Our target is a putative pterin-4-alpha-carbinolamine dehydratase, with this sequence: MSDKLSDTARKTTLEPLLENGWSMVEGRDAIHKEFKFGDFTEAFGFMTRAAIWAEKWNHHPEWFNVYNKVQITLTTHDVDGLSSLDVKLARKFDGLVG

Our binder is a nanobody, which starts out as: EVQLVESGGGLVQPGGSLRLSCAASGFMFLGYYMSWVRQAPGKGLEWVAVINSNGGGIDYVDSVKGRFTISRDNAKKSLYLQMNSLRAEDTAVYYCARTGIQLNGDRYTIRVRGQGTLVTVSS

Predicted structure:
């Protein structure tokens, strides 16, 4: 579960996320997405729902919120890069916005 | 080796249009934000436009809003800038750039850029 994504896994599991608005972070093996909402309450509500899943799977994002924007970066410290946990959590977060 | 090759620049009259293209190779194009930046004679680099990995997130410098359109074709690994209603102030070398995201803000960093294509807007 804590292995860095293989080249094959990057093509099969990561590429769909990149097609759905996630992007690579320059200089890190990490993915990033900015989520925008109608107001602060919607953004914070999303973060609260996301936090439940992050805690359930014991895998937590690096994130930043200003008003209606939530910037999320996912990476796995233990492997200094992307793992299947990052992909799993990214898919969950995409699902929480609909 | 990361390569970005711009084309489509030229001489055009005020009010005219040009379409710039950028061919990318040597990296996972789909995975990165891409930008156009420009450098007017004797000036520093100015960020012009940025587009996220899937094309759903786009932003422009105020001076080109409504006149320029950034787009990308991930299958062709290509970035485009449609420039309409060109003005003398748009004269610059235009660069295609792979863009870094600075967290905790809306700032963008340029890590890799091409050699540029010259756009001259003159009567």
């Amino acid at each position: 579960m804590s292995d860095k994504l293989s080249d094959t896994a990057r093509k099969t599991t990561l590429e769909p996320l990149l097609e759905n608005g996630w992007s690579m972070v320059e200089g890190r093996d990490a993915i990033h997405k900015e989520f925008k909402f109608g107001d602060f309450t919607e953004a914070f509500g999303f973060m609260t729902r996301a936090a439940i899943w992050a805690e359930k799977w014991n895998h937590h994002p690096e994130w930043f919120n200003v008003y209606n924007k939530v910037q999320i970066t996912l990476t796995t410290h233990d492997v200094d890069g992307l793992s299947s946990l990052d992909v799993k959590l990214a898919r969950k977060f995409d699902g929480l916005v609909g | 080796e990361v390569q970005l090759v711009e084309s489509g620049g030229g001489l055009v009259q005020p009010g005219g249009s040009l379409r710039l293209s950028c061919a990318a190779s040597g990296f996972m194009f789909l995975g990165y934000y891409m930008s156009w930046v420009r450098q007017a004679p004797g000036k520093g680099l100015e960020w012009v436009a940025v587009i996220n990995s899937n094309g759903g997130g786009i932003d422009y410098v105020d001076s080109v809003k409504g006149r320029f359109t950034i787009s990308r074709d991930n299958a062709k690994k290509s970035l485009y800038l449609q420039m309409n209603s060109l003005r003398a102030e748009d004269t610059a070398v235009y660069y295609c750039a792979r863009t870094g995201i600075q967290l905790n803000g809306d700032r963008y960093t340029i890590r890799v850029r091409g050699q540029g294509t010259l756009v001259t807007v003159s009567s």

The site takes in a target helix around L18 and E19, the loop from G21 to E26, and strands carrying H32, E34, E62 to F64 and Q71 to T73. At the outset, the binder's CDR1 and CDR2 lie against the helix and loop, while CDR3 reaches target E26 and the strands. Numbering runs sequentially along each chain, without an antibody scheme.

The complexes here are models, and every binding outcome is predicted from them rather than measured. Each variant makes one edit to the parent, the best design so far, and only an edit that improves on the parent is carried forward.

## Variant 1: position 104

We begin in CDR3 with N to G at position 104, and the result is a large predicted gain. The asparagine rests against target F64, whereas the glycine hydrogen bonds through its backbone to target Q71. Binder L103 also gains contact with target E62 and W63, and binder S53 bonds to target S23. Removing the side chain plausibly lets the loop settle against the strands. We keep this edit.

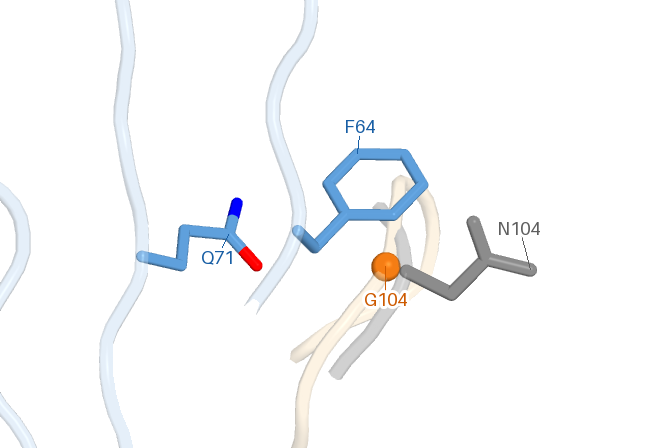
N to G at position 104, with the old side chain in gray, the new residue in orange, and target F64 and Q71 in blue. Each close-up shows one of several predicted models, with close polar atoms joined by dashes; the discussion ignores those that don't recur across predictions.

## Variant 2: position 57

In CDR2, G to N at position 57 is predicted to improve binding. The glycine has no consistent partner, but the asparagine reaches the backbone of target E34 with a hydrogen bond. That added polar anchor seems to outweigh the loss of packing between binder S53 and target S23. N57 joins G104 in the parent.

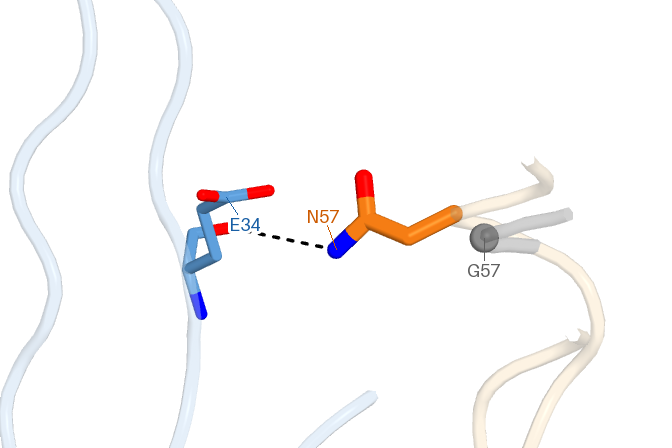
G to N at position 57, beside target E34.

## Variant 3: position 111

Back in CDR3, R to A at position 111 outperforms the parent in silico. Both side chains lie against target E26. You might expect arginine to suit a glutamate, but this one forms no salt bridge in the model, so perhaps it brings bulk for little return. The contacts alone don't settle the matter. A111 is carried forward.

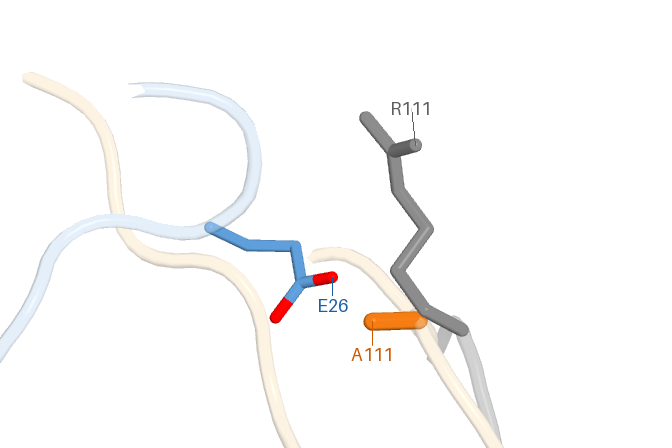
R to A at position 111, beside target E26.

## Variant 4: position 33

With Y to N at position 33, in CDR1, predicted binding is sharply reduced. The tyrosine leans on target S23, and the asparagine hydrogen bonds to it instead. Meanwhile binder S53 loses its backbone bond to that serine, and binder I101 and L103 come away from target V25 and F64, respectively. The ring apparently gives support that a small amide cannot replace, so Y33 stays.

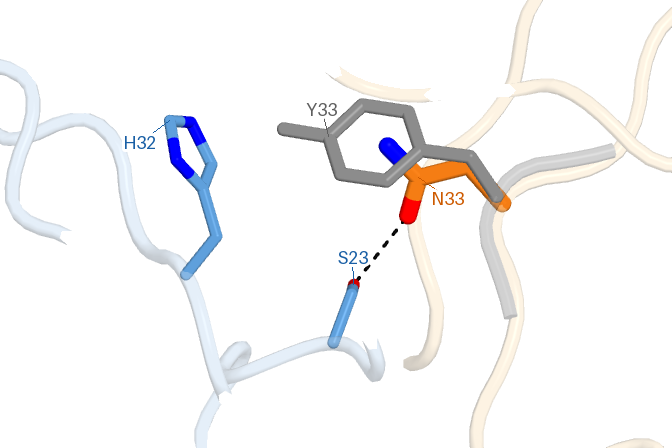
Y to N at position 33, with target S23 and H32.

## Variant 5: position 101

Now take I to F at position 101, in CDR3: a large predicted loss. The isoleucine fits against target V25 and H32. Phenylalanine keeps H32 but trades V25 for target Q71. Binder L103 also loses target W63, and binder R107 loses its bond to target H32 and its packing against E34. Both residues are hydrophobic, so shape is the likely issue, with the broad ring displacing its neighbors.

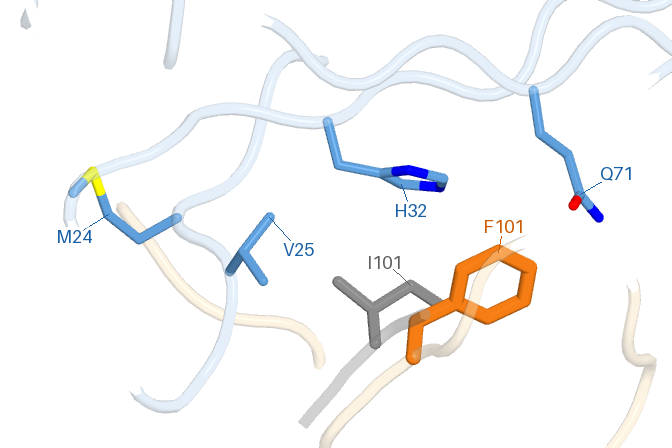
I to F at position 101, among target M24, V25, H32 and Q71.

## Variant 6: position 32

The CDR1 edit Y to T at position 32 is predicted to impair binding severely. Tyrosine sits against target M24, a natural pairing of aromatic ring and methionine, while threonine only grazes target S23. It is probably too short to do the same job. Binder L103 picks up target T73, but binder S53, I101 and R107 all give up contacts.

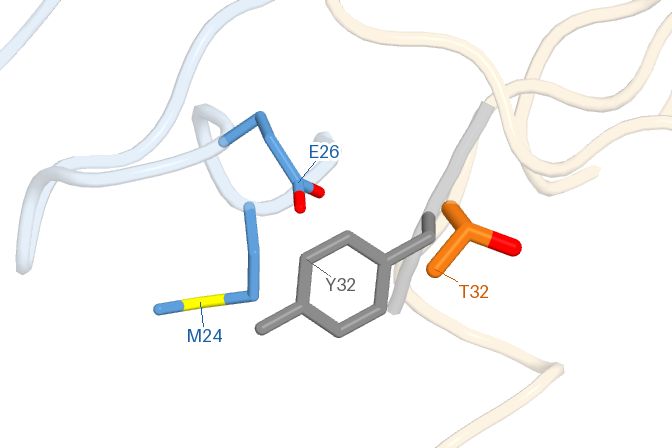
Y to T at position 32, with target M24 and E26.

## Variant 7: position 53

A variant with S to Y at position 53, in CDR2, is predicted to bind far worse. The serine hydrogen bonds to the backbone of target L18 and W22, and also bonds to target S23. The model cannot place the tyrosine reliably, so we can't describe its contacts. A reasonable guess is that the ring has no room where the small hydroxyl fits.

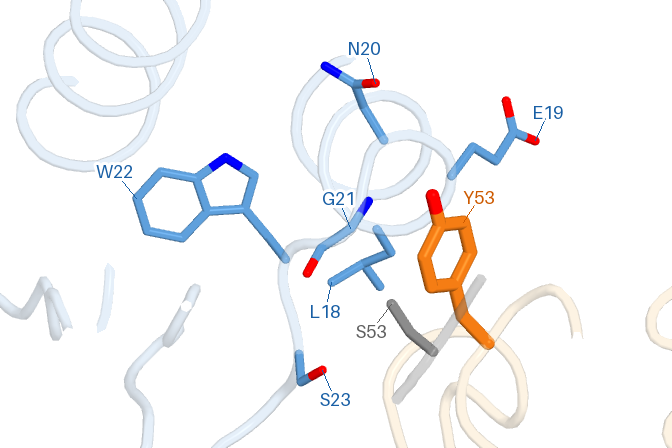
S to Y at position 53, along the target stretch from L18 to S23.

## Variant 8: position 104

Returning to CDR3, G to Q at position 104 underperforms by a wide margin in silico. Like the original asparagine, glutamine rests on target F64 and lacks the backbone bond to target Q71. Binder D106 regains a salt bridge with target K69 but again sits near the like-charged target E34, and binder L103 loses target E62. Both amides, then, seem to hold the loop in a less favorable arrangement.

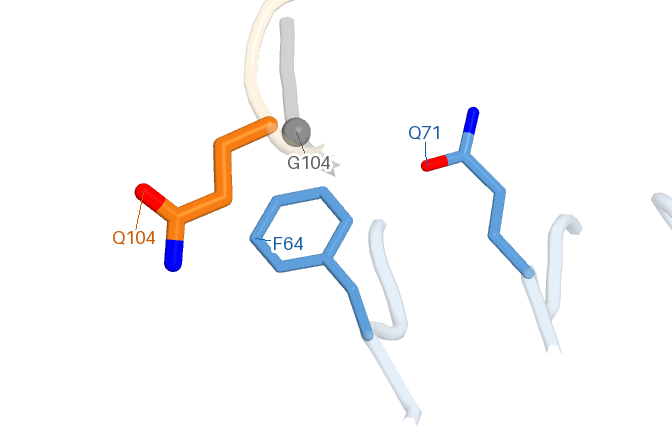
G to Q at position 104, with target F64 and Q71.

## Variant 9: position 52

N to H at position 52, in CDR2, brings a steep predicted loss. The asparagine only brushes target G21 and S23, whereas histidine bonds to target S23 and the backbone of G21 and W22. But look next door: binder S53 loses its own bonds to target W22 and S23. The histidine appears to make its contacts at the expense of a better-placed neighbor.

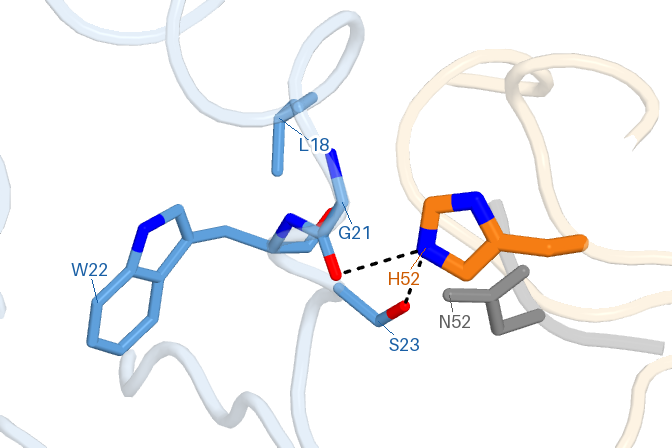
N to H at position 52, near target L18, G21, W22 and S23.

## Variant 10: position 31

In CDR1, G to L at position 31 greatly reduces predicted binding. The glycine makes a backbone-to-backbone hydrogen bond with target M24, which brings the chains close together. Leucine's placement is uncertain in the model, so crowding at that close approach is only an inference.

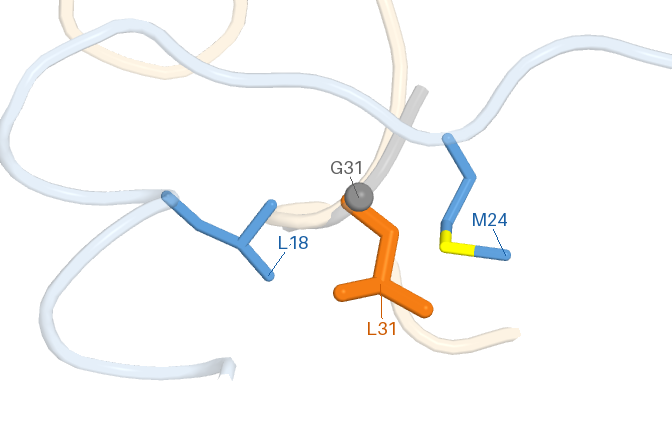
G to L at position 31, with target L18 and M24.

## Variant 11: position 31

What about G to A at position 31? Predicted binding is essentially unchanged. Alanine preserves the backbone bond and sets its methyl against target M24, while binder M28 and Y33 pick up target E15 and H32, respectively. There seems to be room for a methyl, though not for leucine. The extra contacts bring no clear benefit, and the parent keeps glycine.

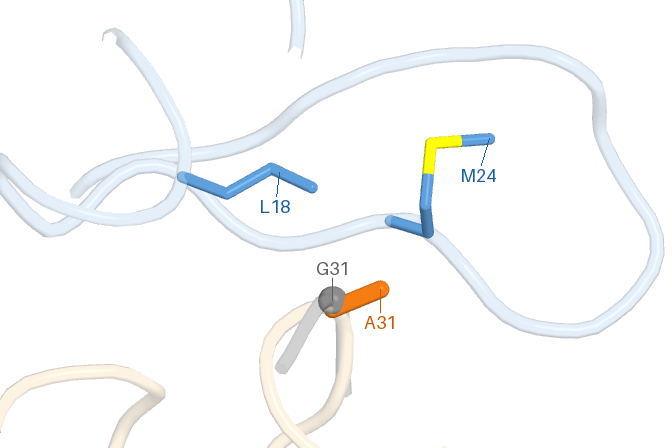
G to A at position 31, with target L18 and M24.

## Variant 12: position 54

N to Y at position 54, in CDR2, is predicted to impair binding heavily. The asparagine bonds to the backbone of target E19 and nestles against E19 and G21, where the helix gives way to the loop. Tyrosine still touches E19 but loses the bond and G21, and contacts made by binder S53, I101 and R107 go too. A compact amide probably matches this exposed backbone better.

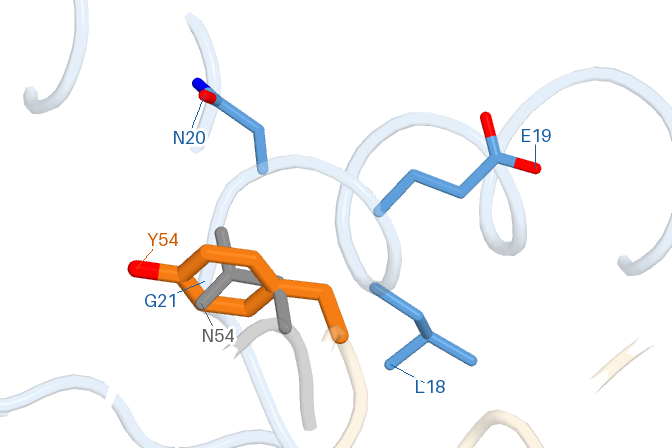
N to Y at position 54, along target L18, E19, N20 and G21.

## Variant 13: position 111

A to V at position 111, in CDR3, performs about as well as the parent in silico. Valine touches target E26 just as alanine does, and binder L103 gains target T73. Together with the arginine result, this suggests that either small, uncharged side chain will do. We stay with alanine.

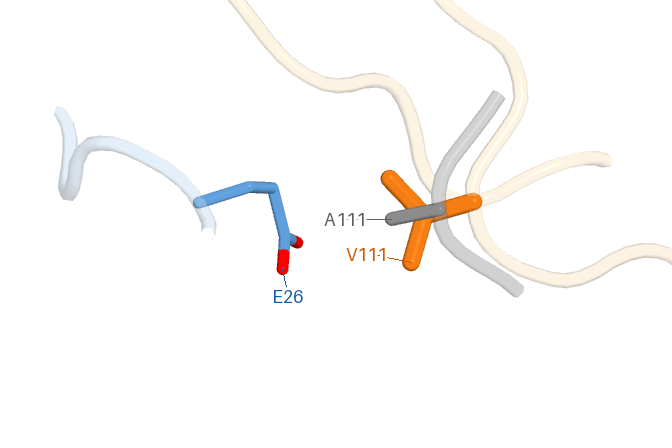
A to V at position 111, beside target E26.

## Variant 14: position 53

For S to N at position 53, in CDR2, the predicted loss is large. Asparagine still bonds to the backbone of target L18 and W22, but it touches target S23 without the serine's hydrogen bonds. Among other shifts, binder N54 loses target G21. As with tyrosine, size is the likely difficulty, and here even a modest, polar enlargement seems too much.

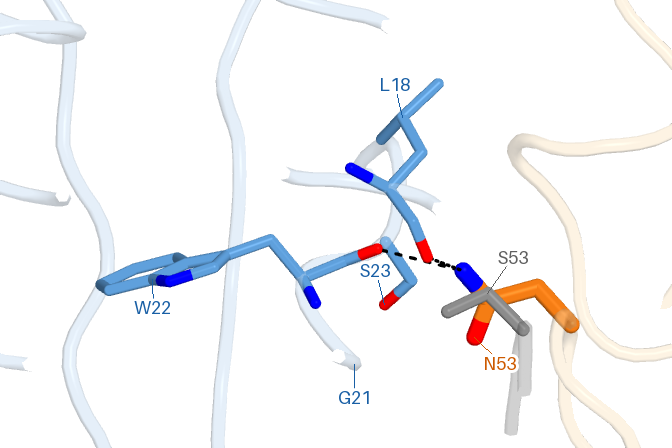
S to N at position 53, near target L18, G21, W22 and S23.

## Variant 15: position 98

At the base of CDR3, R to Y at position 98 gives a variant predicted to bind much worse. The arginine forms a salt bridge with target E26. Tyrosine lies against that glutamate but has no positive charge to offer, which probably explains much of the drop. Binder R107 also loses its packing against target E34.

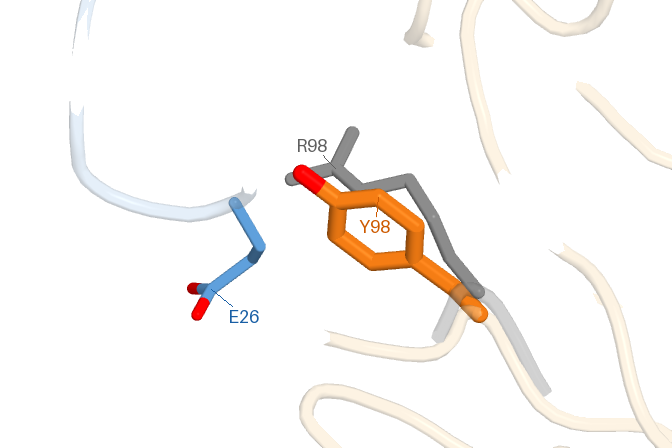
R to Y at position 98, beside target E26.

## Variant 16: position 103

Predicted binding falls steeply with L to Y at position 103, in CDR3. Leucine spreads across target E62, W63, F64, Q71 and I72. Tyrosine keeps E62 and W63, bonds to their backbone and reaches target T73, but leaves the others. Despite some new contacts elsewhere, binder S53, I101 and R107 each lose ground. Leucine's nonpolar fit across the strands seems worth more than the added hydrogen bonds.

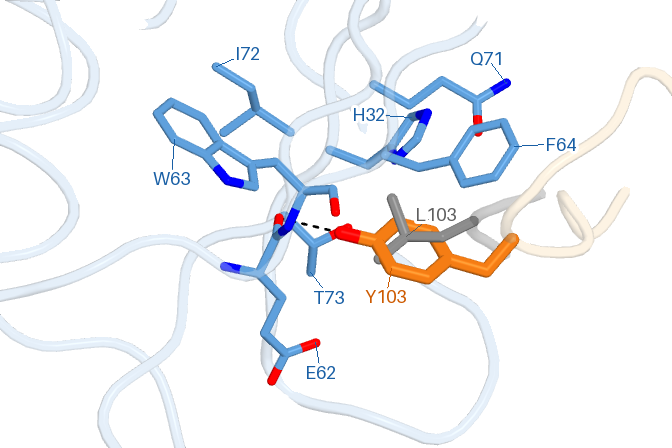
L to Y at position 103, among target H32, E62 to F64 and Q71 to T73.

## Variant 17: position 98

R to K at position 98, in CDR3, leaves predicted binding about where it is. Lysine maintains the salt bridge with target E26, and binder N52 gains a bond to the backbone of target G21. Set beside the tyrosine result, this points to positive charge as the feature that matters. With no clear gain, the parent retains arginine.

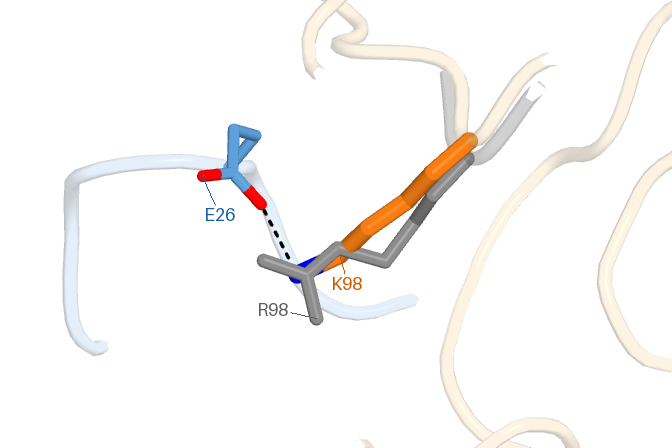
R to K at position 98, beside target E26.

## Variant 18: position 52

In CDR2, N to S at position 52 is predicted to impair binding. The asparagine's light touch on target G21 and S23 disappears, and binder S53 loses backbone-mediated bonds with target L18 and S23. The loss is milder than with histidine, but both replacements disturb S53, which suggests that N52 serves mainly to position its neighbor. N52 stays.

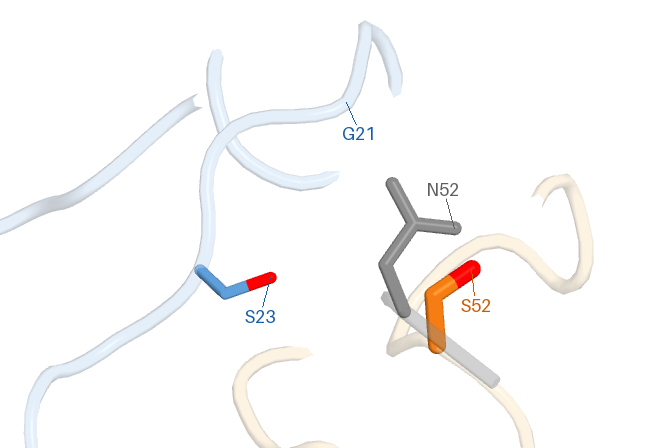
N to S at position 52, with target G21 and S23.

## What the predictions favor

The best design overall is variant 3, which combines N to G at position 104, G to N at position 57 and R to A at position 111. It is predicted to bind far better than the start, and its interface is modeled with confidence.

Here is its sequence: EVQLVESGGGLVQPGGSLRLSCAASGFMFLGYYMSWVRQAPGKGLEWVAVINSNGGNIDYVDSVKGRFTISRDNAKKSLYLQMNSLRAEDTAVYYCARTGIQLGGDRYTIAVRGQGTLVTVSS

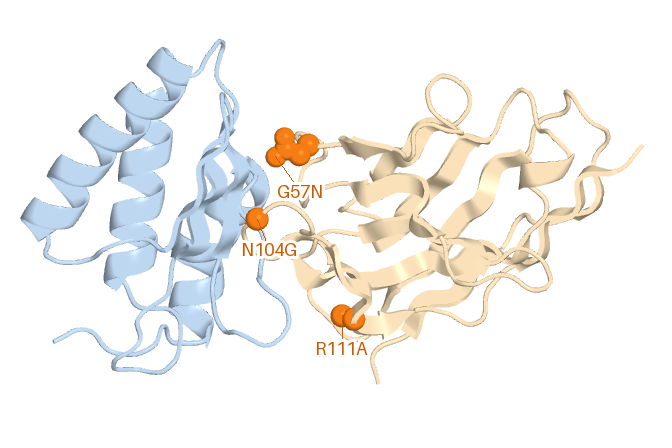
The whole final complex, with the target in pale blue, the binder in pale orange, and side chains that differ from the start as orange spheres.

So what does this target want from a binder? Along its helix and loop, the predictions favor compact polar residues in CDR2: serine at 53 and asparagine at 54 to bond with exposed backbone, with asparagine at 52 beside them. Another asparagine, at 57, reaches the backbone of target E34. In CDR1, they favor glycine or alanine at 31, and tyrosines at 32 and 33 to cover target M24 and S23.

In CDR3, they favor a positive charge at 98 opposite target E26, and a small, uncharged residue at 111. Branched aliphatic side chains, isoleucine at 101 and leucine at 103, fit against the strands, with glycine at 104 bonding to target Q71. Binder R107 pairs with target E34 in the model, though no variant tests it directly.

What the predictions warn against is bulk where the chains come close, at 31, 52 to 54 and 104, along with aromatic rings at 101 or 103, shrinking the CDR1 tyrosines, and removing the charge at 98. Be wary, too, of a new hydrogen bond that costs the neighboring residues their fit.